# A nanobody against a DUF1844 domain-containing protein

The surface we are looking at is a stretch of helix, where glutamates sit among hydrophobic side chains, together with the loops on either side. It belongs to a DUF1844 domain-containing protein from Mesoaciditogaceae, and the binder that covers it is a nanobody.

The target sequence: MMEEENKTDNSEEERSKIYLSPKELISLTFEIIEEKVWISMGLVSDTDGNLHRSKEDAKFLIDILLKMSEVMDQKFEKQEVLEIKNQLSNLQLNFVNQFKEQ

The starting nanobody: EVQLVESGGGQVETGGSLRLSCQASGSIQNASRMAWFRQRPGKEREFVATIYKLYGYITYGSSVKGRFTISRDNAKSTVYLQMNSLKPEDTAVYYCYAVRGPTDSWGQGTQVTVSS

Co-folded model of the target and the binder:
């Protein structure tokens, strides 16, 4: 979503966004936390190139995202909320699969 | 199978410029984040730059800020690194990295050599 950086410009390369509205900041923060959940499940590397698997961290971050989604539900567009709910469901399913007592 | 293909490396004189490209294919297309890392001779791999798909949000490593520019073309699933004002200390193998949900991938690397 490139709305803040010359929305009408269809250049081949996307430019960096210099500033973010509060809504855009929350959306980006949600995505960054979601990535850290995948990292905490041991499925992808962290920014240091290492795996950092932790059930406790994954659970904590999922709980944070759930609380964020409750507030976001009141302010975000219906389609955006649907996408967030789908992302959360996928994270929760993978959490159960990754941390089964087996 | 996930593929990241870097290109654009080579030899350049101090003060010169190079542009690296990395194209993603397969399951890593539409990555939520793409990045460049580098490994200097005898050193550990270090962060160079990252760009998020969402809003094109970017961060840079302190040693390259102001000289390097990361960008991406989502339609081509390609990330670029424009390297200006190159110094001998920028000599390294540059690696492309991408992540999408529970999946990530590393490229094979492209050599950049900056001669004095």
């Amino acid at each position: 979503m490139m709305e803040e950086e010359n929305k009408t410009d269809n250049s081949e390369e996307e430019r960096s966004k210099i500033y973010l509205s509060p809504k855009e900041l929350i959306s980006l923060t949600f995505e960054i936390i979601e990535e850290k959940v995948w990292i905490s499940m041991g499925l992808v590397s962290d920014t240091d190139g290492n795996l950092h698997r932790s059930k406790e961290d994954a659970k904590f971050l999922i709980d944070i995202l759930l609380k964020m989604s409750e507030v976001m539900d009141q302010k975000f567009e219906k389609q955006e909320v649907l996408e967030i709910k789908n992302q959360l469901s996928n994270l929760q399913l993978n959490f159960v699969n990754q941390f089964k007592e087996q | 199978e996930v593929q990241l293909v870097e290109s654009g490396g080579g030899q350049v004189e101090t003060g010169g410029s190079l542009r690296l490209s990395c194209q993603a294919s397969g399951s890593i297309q539409n990555a939520s984040r793409m990045a460049w890392f580098r490994q200097r001779p005898g050193k550990e791999r270090e962060f160079v730059a990252t760009i998020y798909k969402l809003y094109g949000y970017i961060t840079y490593g302190s040693s390259v800020k102001g000289r390097f520019t990361i960008s991406r073309d989502n339609a081509k699933s390609t990330v670029y690194l424009q390297m200006n004002s190159l110094k001998p200390e920028d000599t390294a193998v540059y690696y492309c990295y991408a992540v999408r949900g529970p999946t990530d991938s590393w490229g094979q690397g492209t050599q950049v050599t900056v001669s004095s």

Numbering is sequential along each chain, without any antibody scheme. Nothing here is measured: the structures are predicted, and each effect on binding is a computed judgement of the modelled interface.

At the start, the nanobody's CDR2 lies along the target's helix from E24 to I32, while R33 in CDR1 forms a salt bridge with target E35. CDR3 meets the target's W38 and its loop from L43 to S45. Each step makes substitutions in the best design so far, which we call the template, and is compared with it.

## The face of the helix

With Y52R in CDR2 and G101P in CDR3, the predicted hold of the binder on the target tightens. Y52 rests on the target's L28 and I32; in a shifted pose, the arginine forms salt bridges with target E31 and E35. The proline packs against target W38, which the glycine only grazes. Either substitution could be responsible, and both enter the template.

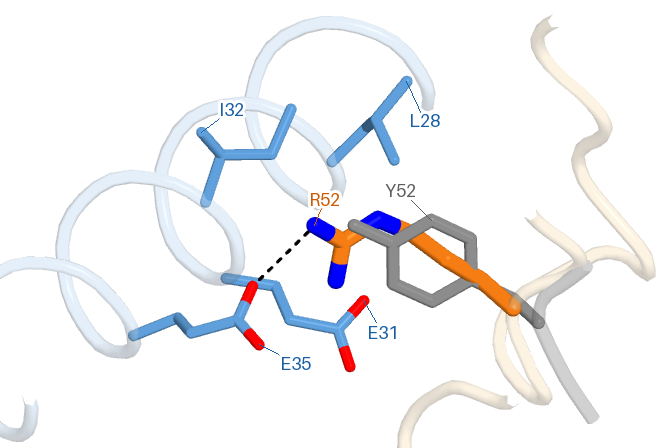
Y52R beside target L28, E31, I32 and E35, with the old binder laid onto the new pose, the old side chain gray, the new one orange and the target's residues blue. Dashes in these pictures mark polar contacts in a single prediction; the text counts only contacts that most of the models share.

With R52L, the binder is expected to bind less tightly. Both of the arginine's salt bridges go, the pose moves, and leucine merely brushes the target's L28, E31 and I32. Binder R33 gains some packing on target E35, but a hydrophobic side chain seems a poor replacement for a positive charge here. We keep arginine.

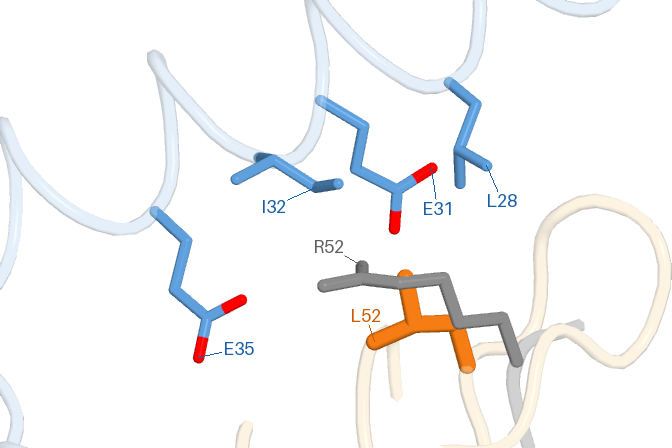
R52L with target L28, E31, I32 and E35.

## CDR3 on the loop, CDR2 on the helix

The predicted effect of D104W, in CDR3, is strongly negative. The aspartate packs on target V44 and hydrogen bonds to both the backbone and side chain of target S45. With tryptophan, no reliable pose emerges. A bulky ring that cannot accept those bonds probably fits this loop badly, and the template stays as it is.

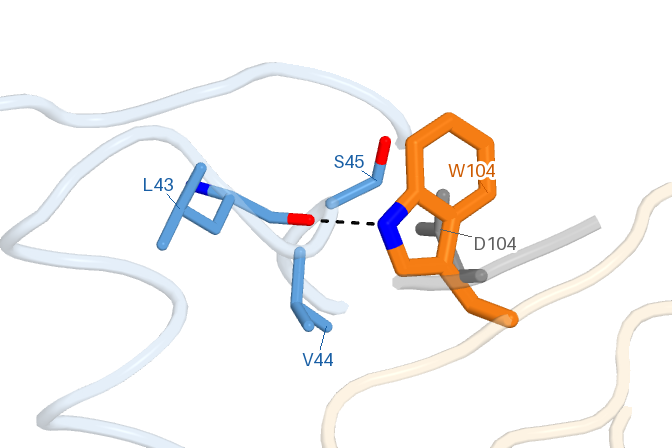
D104W with target L43, V44 and S45.

Judged against the template, the effect of R52Y with T103S is a reduction in predicted binding. Tyrosine returns to the target's L28 and I32, giving up the salt bridges. In CDR3, serine skims target L43 and V44 just as threonine does. The lost charge is the likelier cause, though this step cannot separate the two, and neither is kept.

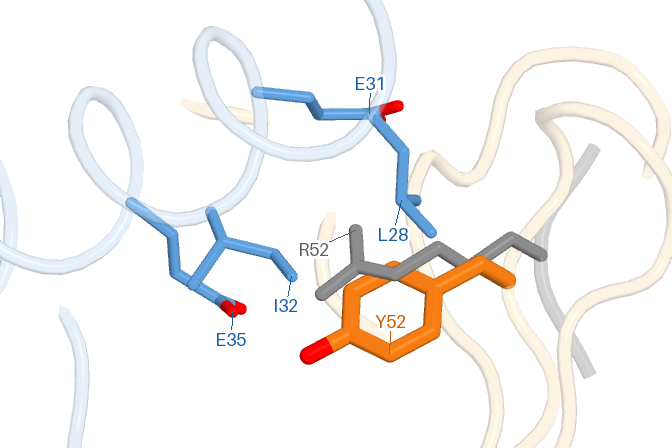
R52Y with target L28, E31, I32 and E35.

Here T103L raises predicted binding. The contacts do not tell us why: threonine only grazes the target's L43 and V44, leucine has no consistent partner, and the neighbouring binder D104 even loses its packing on V44. L103 joins the template.

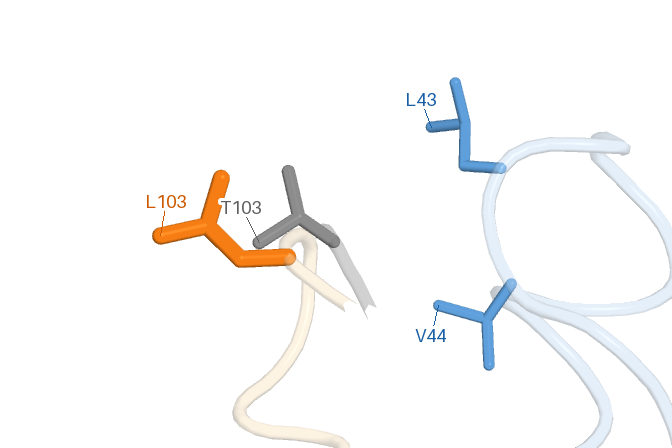
T103L with target L43 and V44.

With S32D in CDR1 and R52D, the modelled hold on the target loosens sharply, and the binder cannot be placed with confidence. In the template, S32 lightly touches target E31, while R52 pairs with target E31 and E35 and now also packs on I32. Two new carboxylates facing these glutamates would plausibly be repelled, though we cannot divide the blame. Both are dropped.

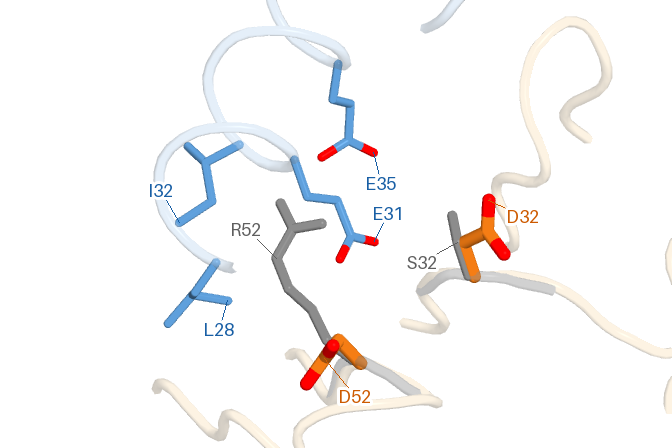
R52D and S32D near target L28, E31, I32 and E35, with the variant laid onto the earlier design's pose.

With D104E, the binder is expected to bind more tightly. By now the aspartate holds only a hydrogen bond to the backbone of target S45. Glutamate keeps it and recovers both the bond to the serine's side chain and the packing on target V44, although binder Y97 loses its own bond to the S45 backbone. One extra methylene apparently gives the carboxylate a better reach. E104 goes into the template.

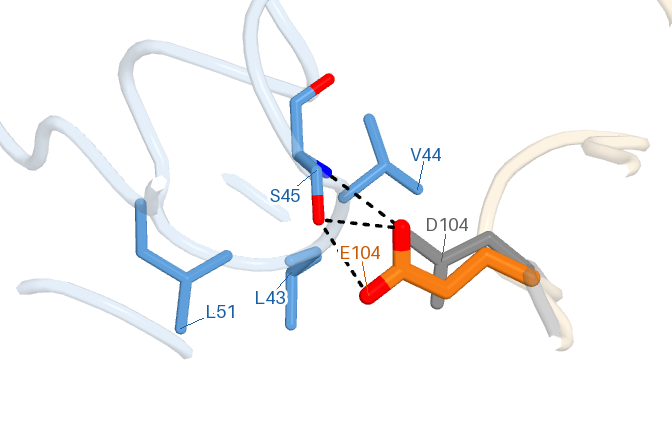
D104E with target L43, V44, S45 and L51.

The computed effect of R52Y, this time alone, is negative. The pose shifts, and packing on the target's L28 and I32 replaces the salt bridges to E31 and E35. This isolates one half of our first step: in the present template, arginine outperforms the original tyrosine, most likely through its charge, and it stays.

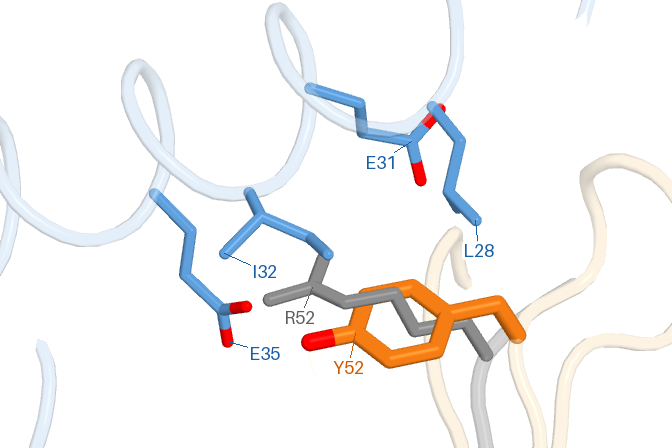
R52Y with target L28, E31, I32 and E35.

## Across the two contact patches

For V99Y in CDR3, the predicted effect relative to the template is a reduction in binding. Valine sits against target V44; tyrosine keeps that contact and reaches target E35. But the pose changes, binder R52 comes off target I32, and binder E104 takes over from Y97 in packing on target S45. The larger ring may unsettle its neighbours, so valine remains.

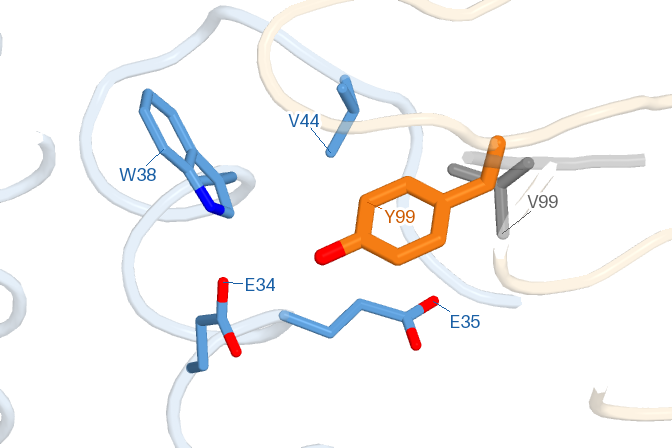
V99Y with target E34, E35, W38 and V44.

Here G56L, in CDR2, lowers predicted binding a great deal. Glycine hardly touches target S16, whereas leucine packs on target I18 and L20. Yet as the pose shifts, binder L54 loses target E31, and binder Y55 loses target L20 and L28. The new side chain seems to gain its contacts by displacing established ones, and we leave it behind.

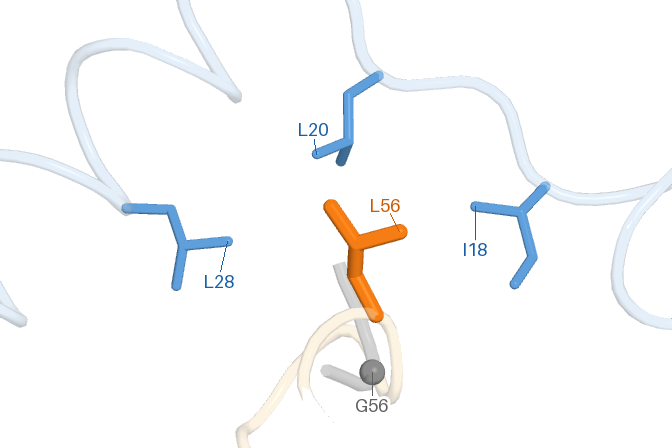
G56L with target I18, L20 and L28, the old binder laid onto the new pose.

With R52Y and G56S, the binder's predicted grip loosens. Tyrosine retains only the packing on target I32, without the salt bridges, and serine finds no lasting contact in place of glycine's faint one with target S16. Since R52Y is unfavorable alone, we learn little about the serine. The template is unchanged.

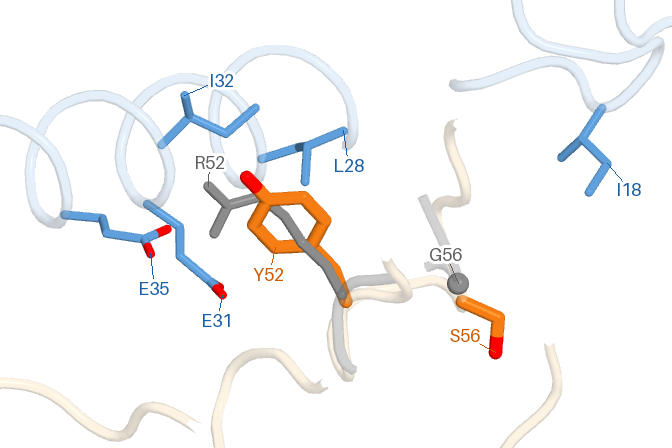
R52Y and G56S with target I18, L28, E31, I32 and E35.

With E104M, the binder is expected to bind far less tightly. Methionine packs on the target's V44 and S45, but both of glutamate's hydrogen bonds to S45 disappear and the pose moves. Binder Y97 regains its bond to the S45 backbone, without rescuing the design. Methionine has similar reach, so the carboxylate appears to be what counts. Glutamate stays.

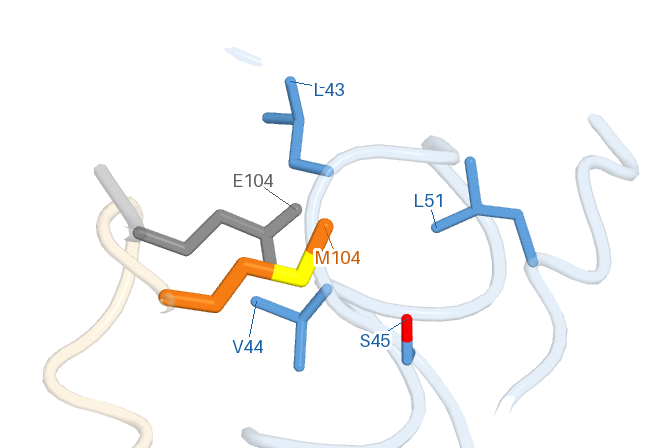
E104M with target L43, V44, S45 and L51.

The modelled effect of R52Y with I58K, both in CDR2, is negative. Tyrosine packs on target I32 and hydrogen bonds to E35, in place of two salt bridges. I58 packs on target S16 and bonds to it through its own backbone; lysine loses both contacts and only skims target E14. Either change could contribute, and neither carries forward.

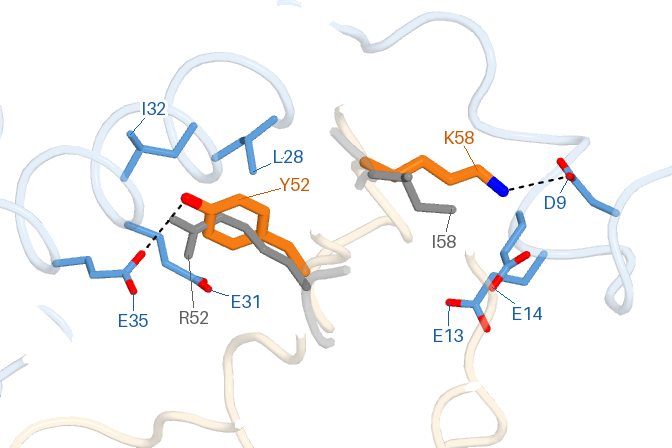
R52Y and I58K with target D9, E13, E14, L28, E31, I32 and E35.

Measured against the template in the model, P102M with L103P brings a large reduction in binding. Methionine extends P102's packing on target W38 to L43, while the new proline loses leucine's light touch on target V44. The pose shifts, and binder Y97 leaves target S45. Moving a proline along CDR3 may reshape the loop, but the two substitutions are not separated, and both are set aside.

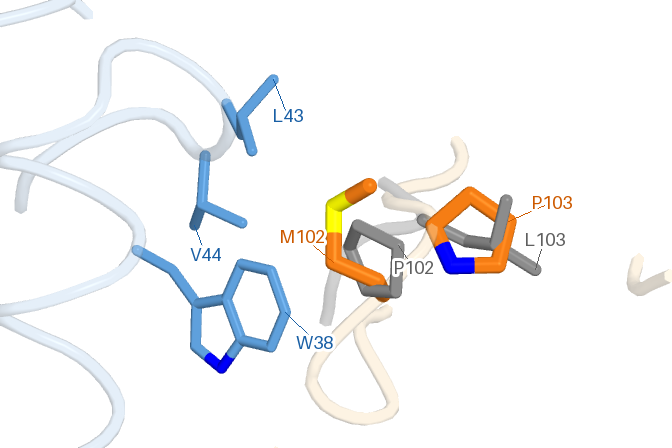
P102M and L103P with target W38, L43 and V44.

Here P102Y lowers predicted binding. Tyrosine keeps proline's contact with target W38 and adds target L43 and N94, but again the pose shifts and binder Y97 loses its packing on S45. Proline's constraint on the backbone may be worth more than the extra surface, and we retain it.

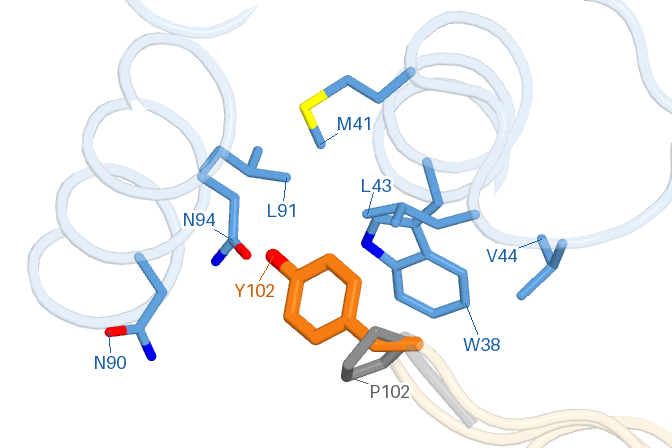
P102Y with target W38, M41, L43, V44, N90, L91 and N94.

## CDR2 and the rim of the interface

With I58T, the computed hold on the target is essentially unchanged. Isoleucine's packing and backbone hydrogen bond to target S16 give way, in a shifted pose, to glancing contacts with target R15 and S16. That suggests this peripheral contact contributes little. With nothing gained, the template keeps isoleucine.

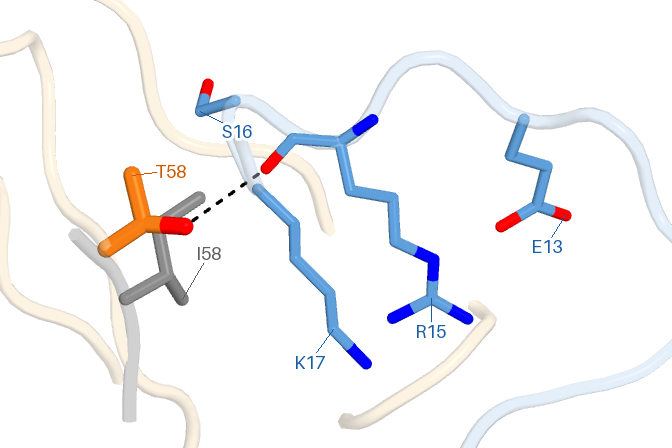
I58T with target E13, R15, S16 and K17.

With R52S and G56S, the binder is expected to bind much less tightly, and it has no dependable pose. Serine lacks the charge and length that let R52 reach target E31, E35 and I32, while G56 has only a slight contact with target S16 to lose. Removing arginine is a plausible cause, but the second serine may add to it. Neither is adopted.

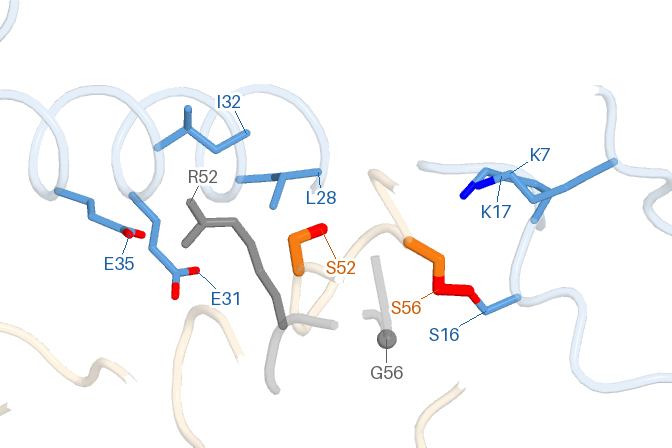
R52S and G56S with target K7, S16, K17, L28, E31, I32 and E35.

The predicted effect of L103R is about neutral. Arginine, like leucine, scarcely reaches target V44, though the pose adjusts and binder P102 picks up target L43. Such different side chains faring alike suggests that this position makes little direct use of the target. Leucine stays.

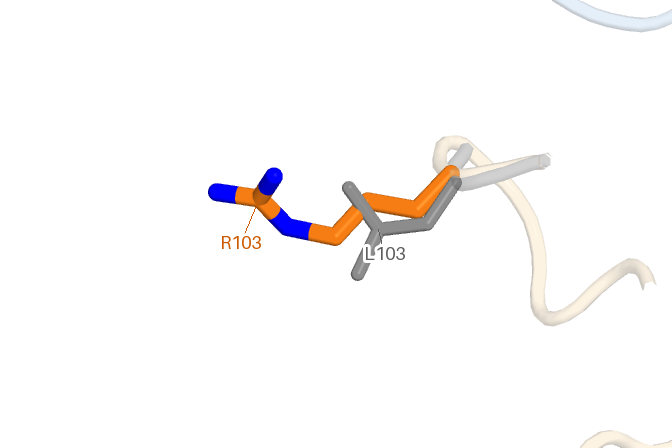
L103R, with no target residue close enough to be drawn.

Compared with the template, R52H with Y55R gives a large reduction in predicted binding, and the complex can no longer be modelled confidently. Histidine is shorter than arginine and mostly uncharged, so it is ill suited to bridging target E31 and E35. Y55R also removes a ring that lies across the target's L20, E24, S27 and L28. We cannot say which matters more, and we keep neither.

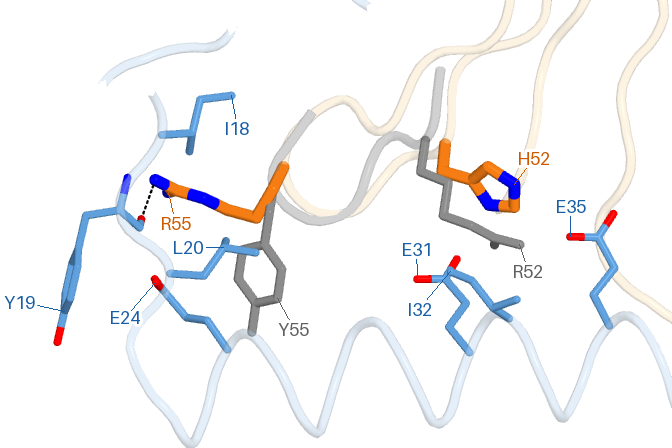
Y55R and R52H with target I18, Y19, L20, E24, E31, I32 and E35.

## What this target asks of a binder

The best design carries Y52R, G101P, T103L and D104E. It is predicted to bind far better than the starting nanobody, with a confidently modelled interface.

Its sequence: EVQLVESGGGQVETGGSLRLSCQASGSIQNASRMAWFRQRPGKEREFVATIRKLYGYITYGSSVKGRFTISRDNAKSTVYLQMNSLKPEDTAVYYCYAVRPPLESWGQGTQVTVSS

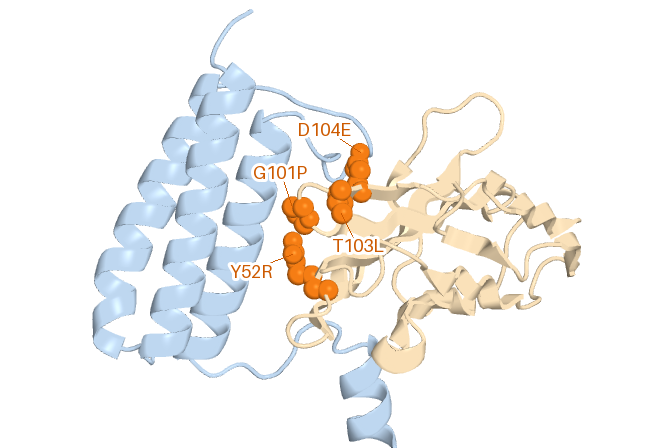
The whole final complex, with the target pale blue, the binder pale orange and the side chains that differ from the start as orange spheres.

On the helix, the predictions favor a long, positive side chain at binder position 52, where arginine pairs with target E31 and E35, alongside binder R33 on E35. Binder L54, Y55 and Y57 supply packing around target L28, though none is tested alone. At the target's loop, they favor a carboxylate at binder position 104, with glutamate ahead of aspartate, to hydrogen bond with target S45. Between these anchors, compact side chains appear to suit: binder V99 on target V44, and P102 on target W38 beside P101, whose separate contribution is unknown.

There is some freedom at the edges, where binder position 58 accepts threonine and position 103 takes leucine or arginine. What the predictions discourage is giving up the positive charge at binder position 52, putting methionine or tryptophan at 104, or adding bulk at 56, 99 or 102, where new contacts come at the cost of existing ones.